User: The target is 8-oxo-dGTP diphosphatase from Oscillospiraceae.

Target sequence: MCSVSAAILYQHQKLLIGQRKAGDSCPLLWEFPGGKQESNETAERCVVRECREELGIVVKPLSVCYRTVYAYPDRTVRLIFFFVKKVCGKEQTYVHNKLLWVPPDKLKQYSFCPANHELIYKLSHTSLDIFEKIFGD

Starting nanobody, numbered sequentially along the chain: QVQLQESGGGLVQAGGSLRLSCAASGNVDEILVIGWYRQAPGKEREFVAGIVLEVTLYADSVKGRFTISRDNAKNTVYLQMNSLKPEDTAVYYCAAKLVPERDPYWGQGTQVTVSS

Computed backbone of the complex, before any changes:
Amino acid sequence: MCSVSAAILYQHQKLLIGQRKAGDSCPLLWEFPGGKQESNETAERCVVRECREELGIVVKPLSVCYRTVYAYPDRTVRLIFFFVKKVCGKEQTYVHNKLLWVPPDKLKQYSFCPANHELIYKLSHTSLDIFEKIFGD
Amino acid sequence: QVQLQESGGGLVQAGGSLRLSCAASGNVDEILVIGWYRQAPGKEREFVAGIVLEVTLYADSVKGRFTISRDNAKNTVYLQMNSLKPEDTAVYYCAAKLVPERDPYWGQGTQVTVSS
Repeated sequence: MCSVSAAILYQHQKLLIGQRKAGDSCPLLWEFPGGKQESNETAERCVVRECREELGIVVKPLSVCYRTVYAYPDRTVRLIFFFVKKVCGKEQTYVHNKLLWVPPDKLKQYSFCPANHELIYKLSHTSLDIFEKIFGD
Repeated sequence: QVQLQESGGGLVQAGGSLRLSCAASGNVDEILVIGWYRQAPGKEREFVAGIVLEVTLYADSVKGRFTISRDNAKNTVYLQMNSLKPEDTAVYYCAAKLVPERDPYWGQGTQVTVSS
């Protein structure tokens, strides 16, 4: 079983999603940026590192948004999704084919990896005032 | 649709504690937001605490004193109320919003009375 941390960024009433490259597993499907937790790494440090590596930005984790365990035919994955706030930087496509900022209610227009489907359904029905409470002071 | 059943209300001295429970049944997998509101006599119903996904939210008036938690095996949400004050006296309602429904489902309410 491996552990994955992923980042949910919210700015200007939109969430950041990335399209996986054609040569990757789940090719051309959309995801929240993230990656495998390394040895002796906390899930929070993992999501910060992955945002730097994949997007070139510095983020601060705010809270866990969602946890799930997904069983692929060959492997079980533990996923932890964090709400994170961008501290600085401009997101880059270091590992993704494309990056898009998408309003939550439009998330269902994009095809996501299967492990994300329940989360996408719930986020797409979450009102903007809840996101504003989570990400605001 | 869901059904919400509150319990745990009662009379307590100022400084005391109570634990409210809200058992949910029906289409519980469709619940997007679940939590607690309260209404004192002559006042509008106000938000107390809630759970959205795995995030807990609190009204400023109860932060540090109240804790909301969930037992997914029992489909039950709890409100632990500590350091109670007379101004916490109200009917406490469990409420849930389902995807895709806009209007919340309400329990019948449970009375909490805090004596000085």

Reply: All structures here are computed, and whether binding rises or falls is a prediction that no measurement has confirmed.

User: The first mutant combines D29E in the binder's CDR1 with L53E in CDR2. What do the old residues touch, and what happens?

Reply: The starting design has no reliable pose, so neither Asp29 nor Leu53 has known contacts. The modelled interaction gets weaker, and the starting design stays. The mutant cannot be placed reliably either, leaving no contacts to explain the result.

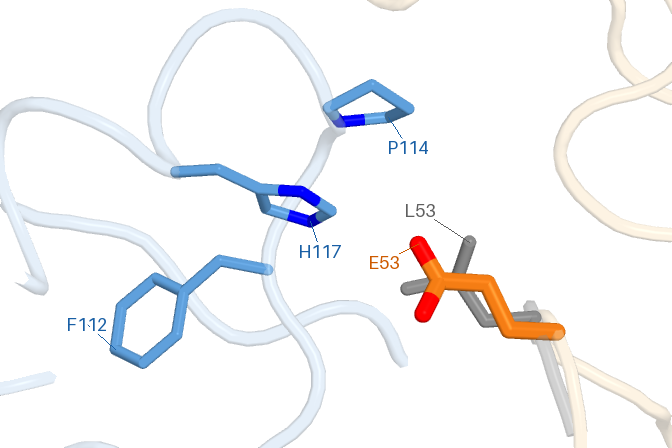
L53E near target Phe112, Pro114 and His117, with the old binder laid onto the new pose; in close-ups the old side chain is gray, the new one orange and target residues blue. Dashes in these pictures mark polar contacts in a single prediction; the text follows the consensus of the predictions, so the two can differ.

User: What about V52L in CDR2 with V99I in CDR3, replacing two valines that also lack known contacts?

Reply: The pair is predicted to boost binding greatly, making this the best design so far. A credible pose appears: Ile99 rests against target Tyr121, Lys122 and His125, while Leu52 grazes Thr126, Ile130 and Ile134. Slightly larger hydrophobic side chains may reach this helical surface better, though neither substitution can be credited alone.

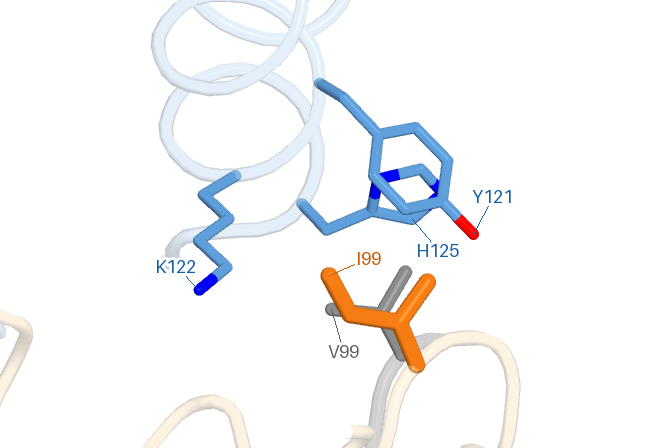
V99I beside target Tyr121, Lys122 and His125.

User: In that design, Leu57 of CDR2 lies against target Ile134. How does L57Q fare?

Reply: It is predicted to be severely damaging and is dropped. The mutant has no dependable pose. Glutamine's polar amide is probably a poor partner for isoleucine, which offers it no hydrogen bonds.

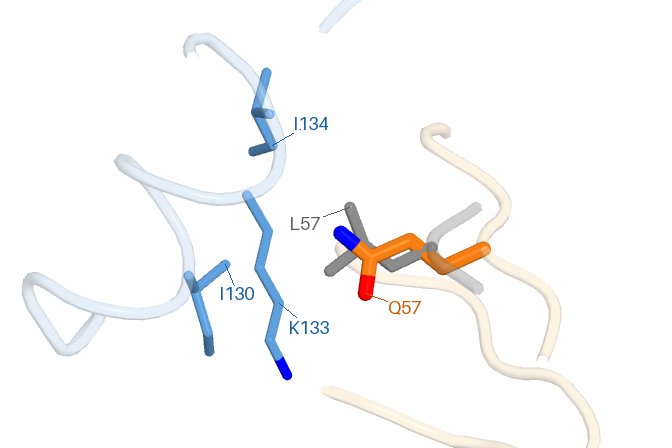
L57Q beside target Ile130, Lys133 and Ile134.

User: Glu30 in CDR1 makes no lasting contact with the target. Does E30R matter?

Reply: The modelled interaction gets stronger, so Arg30 joins the best design so far. Arginine makes no lasting contact either, so contacts do not explain the gain. An effect on overall charge or loop shape is possible.

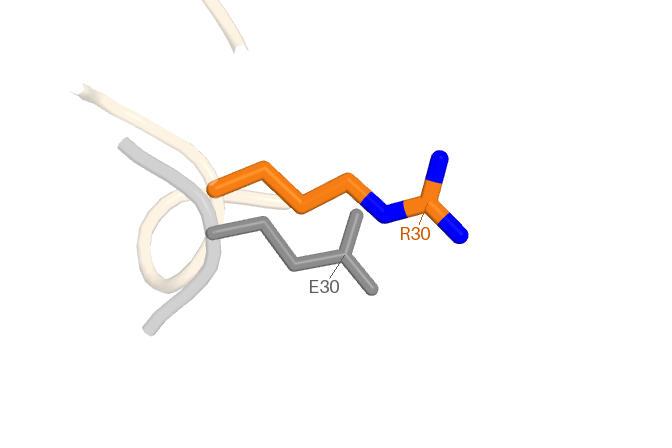
E30R, with no target residue close enough to be drawn.

User: Leu52 now sits against target Thr126, and Lys97 in CDR3 hydrogen-bonds to the backbone of target His125. What do L52A and K97R do together?

Reply: They are predicted to diminish binding, and neither is kept. Ala52 only brushes target Ile130, Arg97 bonds to Ser127 instead of His125, and binder Val33 loses its contact with Ile130. Reduced hydrophobic packing is a plausible cause, but the shifted hydrogen bond could also contribute.

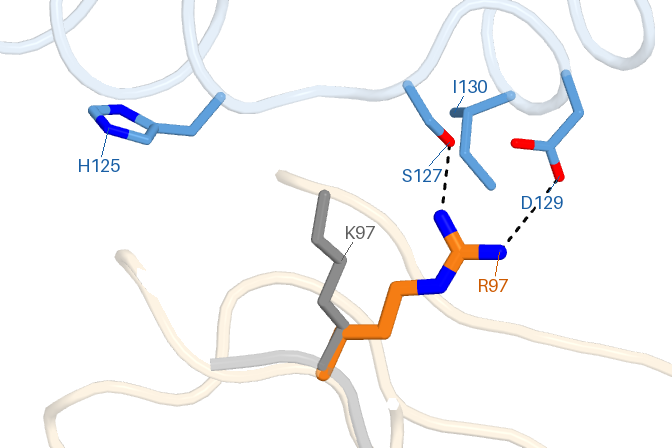
K97R beside target His125, Ser127, Asp129 and Ile130.

User: Pro100 in CDR3 just grazes target His125. What happens with P100H?

Reply: The modelled interaction gets much weaker, so proline stays. The binder no longer settles convincingly on the target. So light a contact hardly explains that; proline's rigid ring may instead shape the loop that presents Ile99.

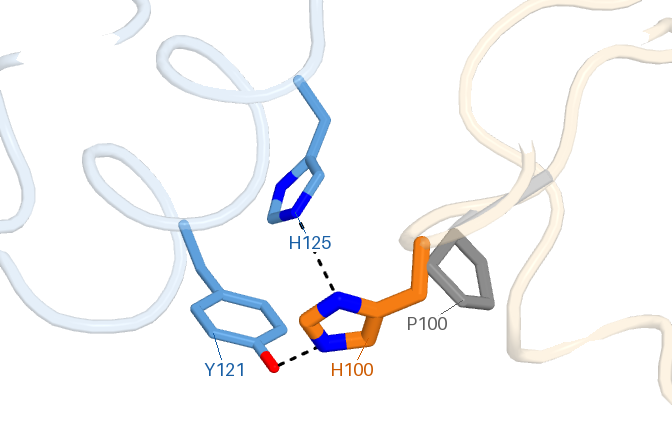
P100H beside target Tyr121 and His125.

User: And I99Y, where the isoleucine meets target Tyr121, Lys122 and His125?

Reply: A large loss of binding is predicted, and Ile99 is retained. No trustworthy pose emerges. A compact aliphatic side chain may fit among these helix residues better than a long aromatic one.

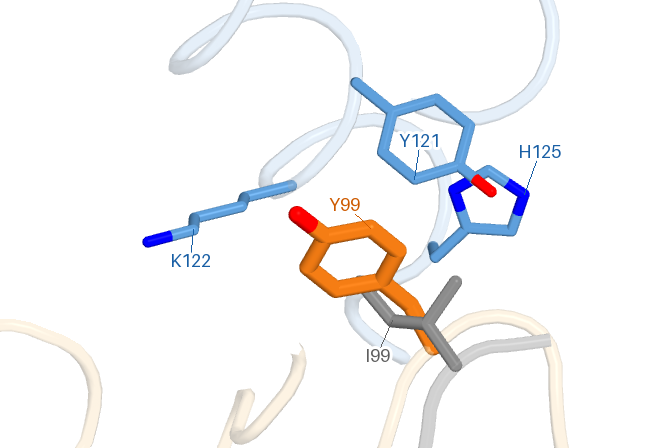
I99Y beside target Tyr121, Lys122 and His125.

User: Val55 in CDR2 nestles against target Cys65 and Phe83. What does V55L do?

Reply: It is predicted to diminish binding sharply and is discarded. The placement of the binder becomes uncertain. Leucine is also hydrophobic, so the likely problem is size or shape: space against these strand residues may be limited.

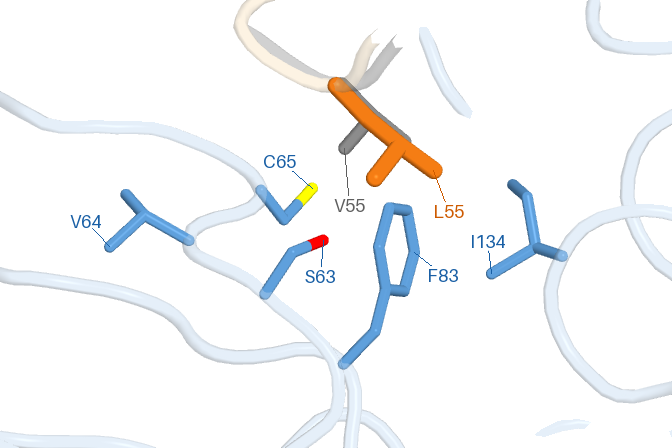
V55L beside target Ser63, Val64, Cys65, Phe83 and Ile134.

User: Leu32 in CDR1 contacts target Lys122, His125 and Thr126. How about its isomer, with L32I?

Reply: That substitution is predicted to be highly damaging, so the best design so far keeps leucine. The mutant lacks a reliable pose. Isoleucine branches closer to the backbone, which may alter the loop or spoil the fit along the target helix.

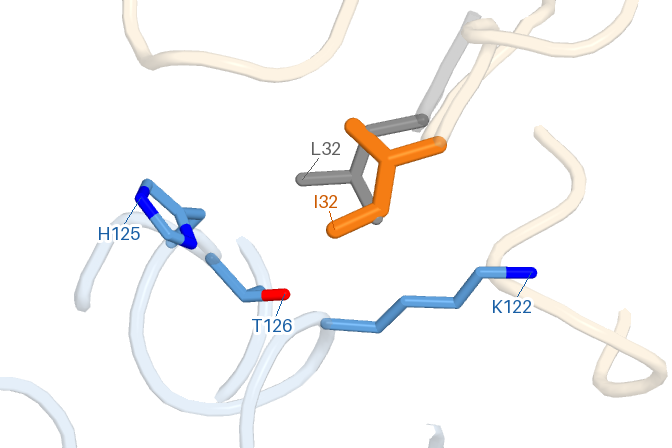
L32I beside target Lys122, His125 and Thr126.

User: Another mutant pairs L52H with E54D in CDR2. What do the old residues do?

Reply: Leu52 touches target Thr126. Glu54 lies along target Cys65, Tyr66 and Arg67, pairs backbone to backbone with Cys65, and forms both a hydrogen bond to Arg67's backbone and a salt bridge to its side chain. The modelled interaction gets far weaker, and both substitutions are dropped. No dependable pose remains. Aspartate keeps the charge but may be too short, while histidine brings polarity to a largely hydrophobic patch; either could be responsible.

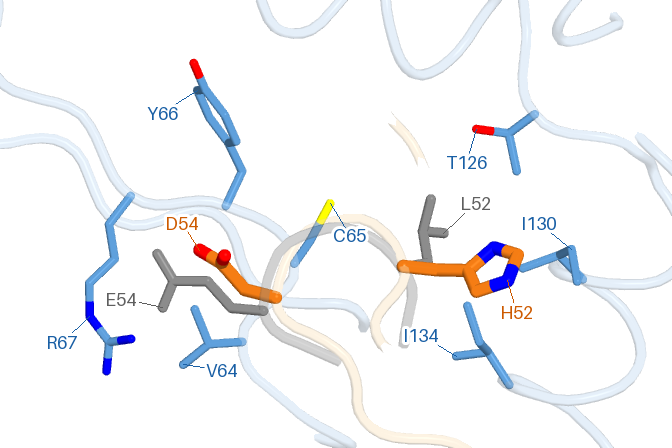
E54D and L52H beside target Val64, Cys65, Tyr66, Arg67, Thr126, Ile130 and Ile134.

User: What about L32V with L57F? Leu32 meets target Lys122, His125 and Thr126, and Leu57 now meets Lys133 and Ile134.

Reply: The combination is predicted to be advantageous and becomes the best design so far. Phe57 covers target Ile130 as well as Lys133 and Ile134, and binder Leu52 gains contact with Phe83, Ile130 and Ile134. Val32 retains only Lys122. The aromatic ring may complete a hydrophobic cluster, though this mutant alone cannot separate the two substitutions.

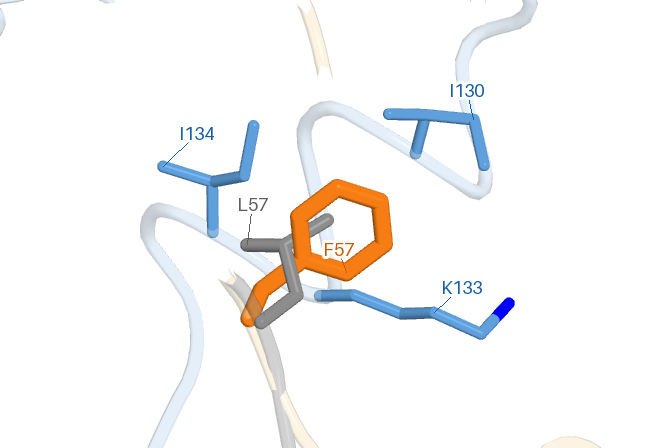
L57F beside target Ile130, Lys133 and Ile134.

User: With Val32 touching only target Lys122, what does reverting it with V32L do?

Reply: The modelled interaction gets stronger, and Leu32 is carried forward with Phe57. Leucine regains target His125 and Thr126, probably through its longer reach, although binder Leu53 loses Tyr66. This design differs from the one before the double mutant only by L57F, so the earlier gain can be attributed to phenylalanine.

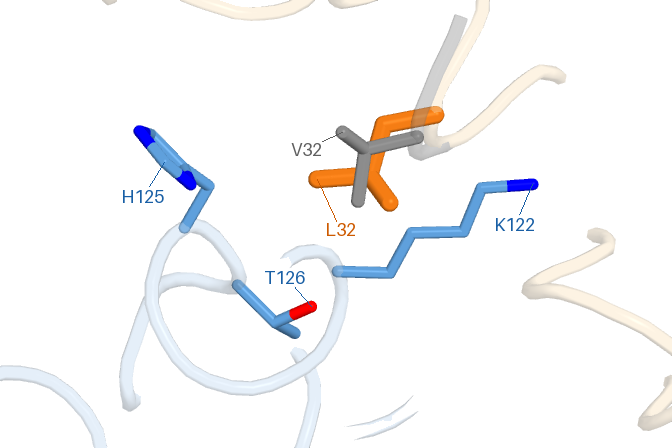
V32L beside target Lys122, His125 and Thr126.

User: What if E54W replaces the glutamate that runs along target Cys65, Tyr66 and Arg67?

Reply: Binding is predicted to diminish steeply, so Glu54 stays. The mutant cannot be placed with confidence. Tryptophan cannot form the salt bridge to Arg67, and its bulk may also disturb the backbone pairing with Cys65.

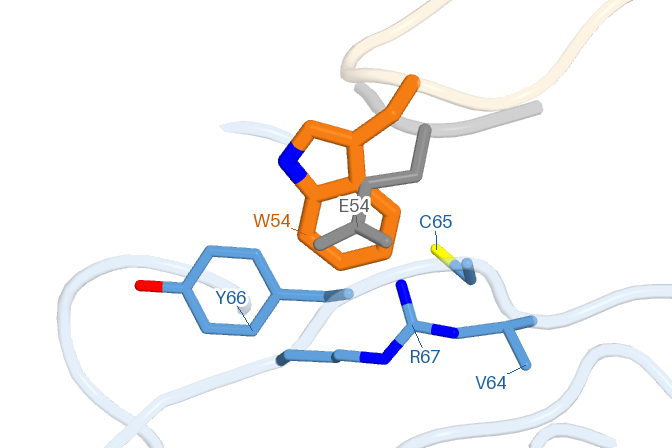
E54W beside target Val64, Cys65, Tyr66 and Arg67, with the mutant laid onto the earlier design's pose.

User: And E54P with V55I? Glu54 has those same partners, while Val55 now touches target Cys65, Phe83 and Ile134.

Reply: This pair is predicted to be very damaging and is set aside. There is no convincing pose. Proline lacks both the charge and the backbone NH that can pair with a strand, and isoleucine may crowd the site, as leucine perhaps does. Their separate effects are unknown.

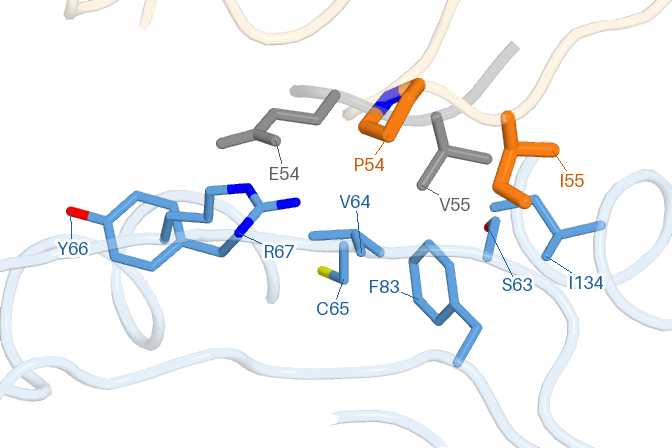
V55I and E54P beside target Ser63, Val64, Cys65, Tyr66, Arg67, Phe83 and Ile134.

User: How do L32S and I99Y fare together? Both old residues contact target Lys122 and His125, with Leu32 also reaching Thr126 and Ile99 reaching Tyr121.

Reply: The modelled interaction gets much weaker, and neither is adopted. A pose does survive: Ser32 hydrogen-bonds to the backbone of target His125, and Tyr99 touches Tyr121 and His125 but not Lys122. Elsewhere, binder Ile31 gains a backbone hydrogen bond to Lys122, Leu53 regains Tyr66, and Leu52 loses Ile130. The new hydrogen bonds apparently cannot replace the lost packing, though I99Y also fares badly alone, so serine's share is unclear.

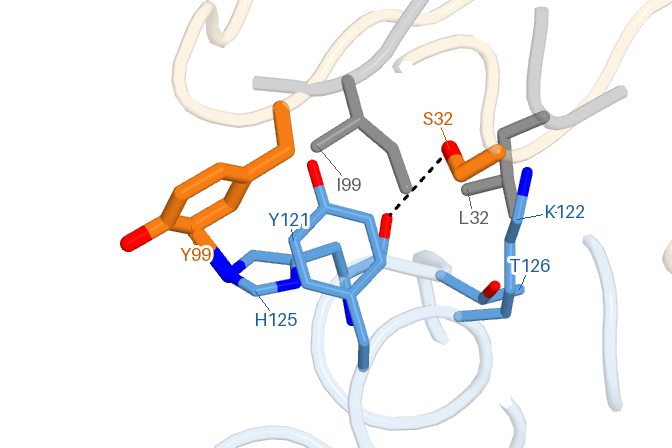
L32S and I99Y beside target Tyr121, Lys122, His125 and Thr126.

User: Leu53 in CDR2 bridges target Cys65 and Lys122. What does L53V do?

Reply: It is predicted to diminish binding, so leucine remains. Val53 only skims target Cys65, Tyr66 and Lys122, while binder Val55 picks up Ser63. Valine is probably too short to fill the space between strand and helix.

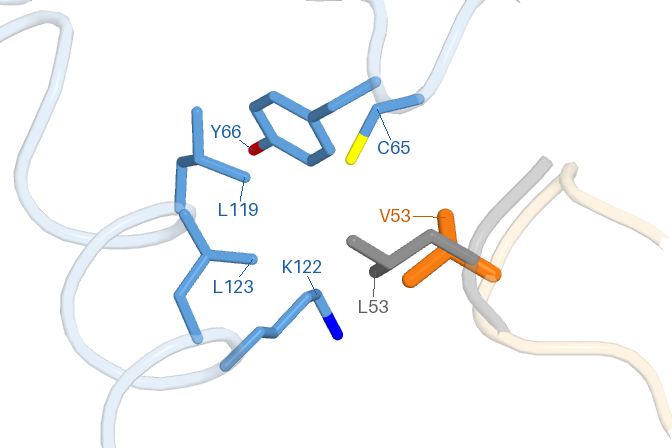
L53V beside target Cys65, Tyr66, Leu119, Lys122 and Leu123.

User: What about E54Q with I99H? Glu54 engages target Cys65, Tyr66 and Arg67, and Ile99 meets Tyr121, Lys122 and His125.

Reply: Together they are predicted to be strongly damaging, and the best design so far stands. Gln54 keeps the backbone pairing with target Cys65 and hydrogen-bonds to Arg67, but loses the salt bridge and close packing. His99 makes no lasting contact. Binder Leu53 gains Tyr66 and Pro100 settles against His125, apparently without compensating. Both the lost charge and the lost hydrophobic contact could matter.

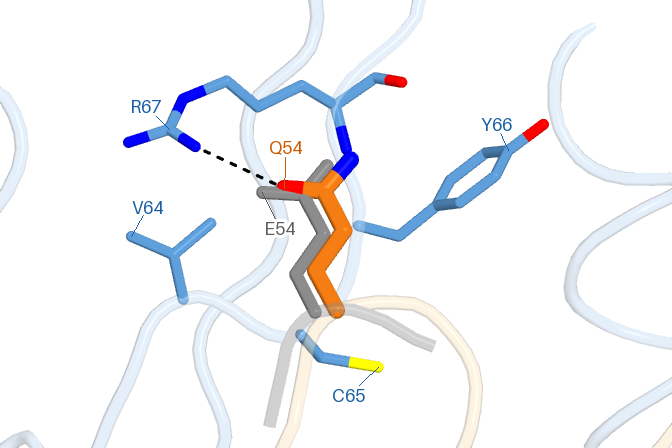
E54Q beside target Val64, Cys65, Tyr66 and Arg67.

User: Which design is best overall?

Reply: The one carrying E30R, V52L, L57F and V99I. It has a confident modelled interface and is predicted to bind far more strongly than the start.

Its sequence: QVQLQESGGGLVQAGGSLRLSCAASGNVDRILVIGWYRQAPGKEREFVAGILLEVTFYADSVKGRFTISRDNAKNTVYLQMNSLKPEDTAVYYCAAKLIPERDPYWGQGTQVTVSS

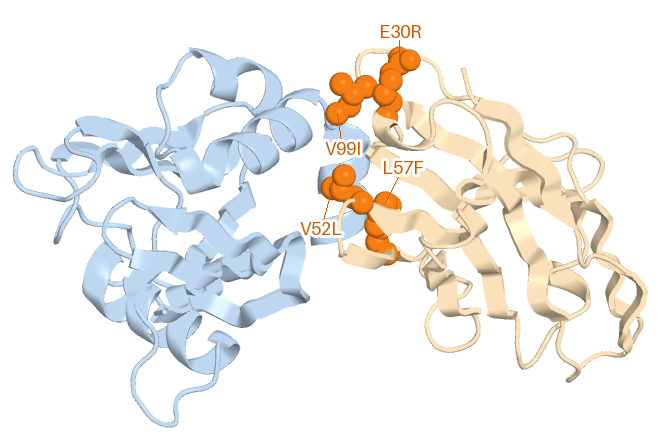
The whole final complex, with the target pale blue, the binder pale orange and side chains that differ from the start as orange spheres.

User: So what does this target want from a binder?

Reply: The predictions favor a CDR2 that pairs with the target's strand at Cys65 and offers Glu54 to Arg67. Around that, they favor closely fitted hydrophobic side chains: Leu53 between target Cys65 and Lys122, a small Val55 against Cys65, Phe83 and Ile134, and Leu52 with aromatic Phe57 over Ile130 and Ile134. Framework Phe47 adds contact with target Lys133. Along the target's Tyr121 to Thr126 stretch, they favor aliphatic Leu32 and Ile99, with Pro100 alongside. Arg30 is also favored, for reasons the contacts do not reveal.

They disfavor glutamine at binder position 57, aromatic rings at 99, histidine at 100, a larger side chain at 55, and shorter or differently branched ones at 32 and 53. Every mutant replacing Glu54 or Leu52 is also predicted to bind more weakly, though most carry a second substitution. At this interface, even a conservative swap can carry a large predicted cost.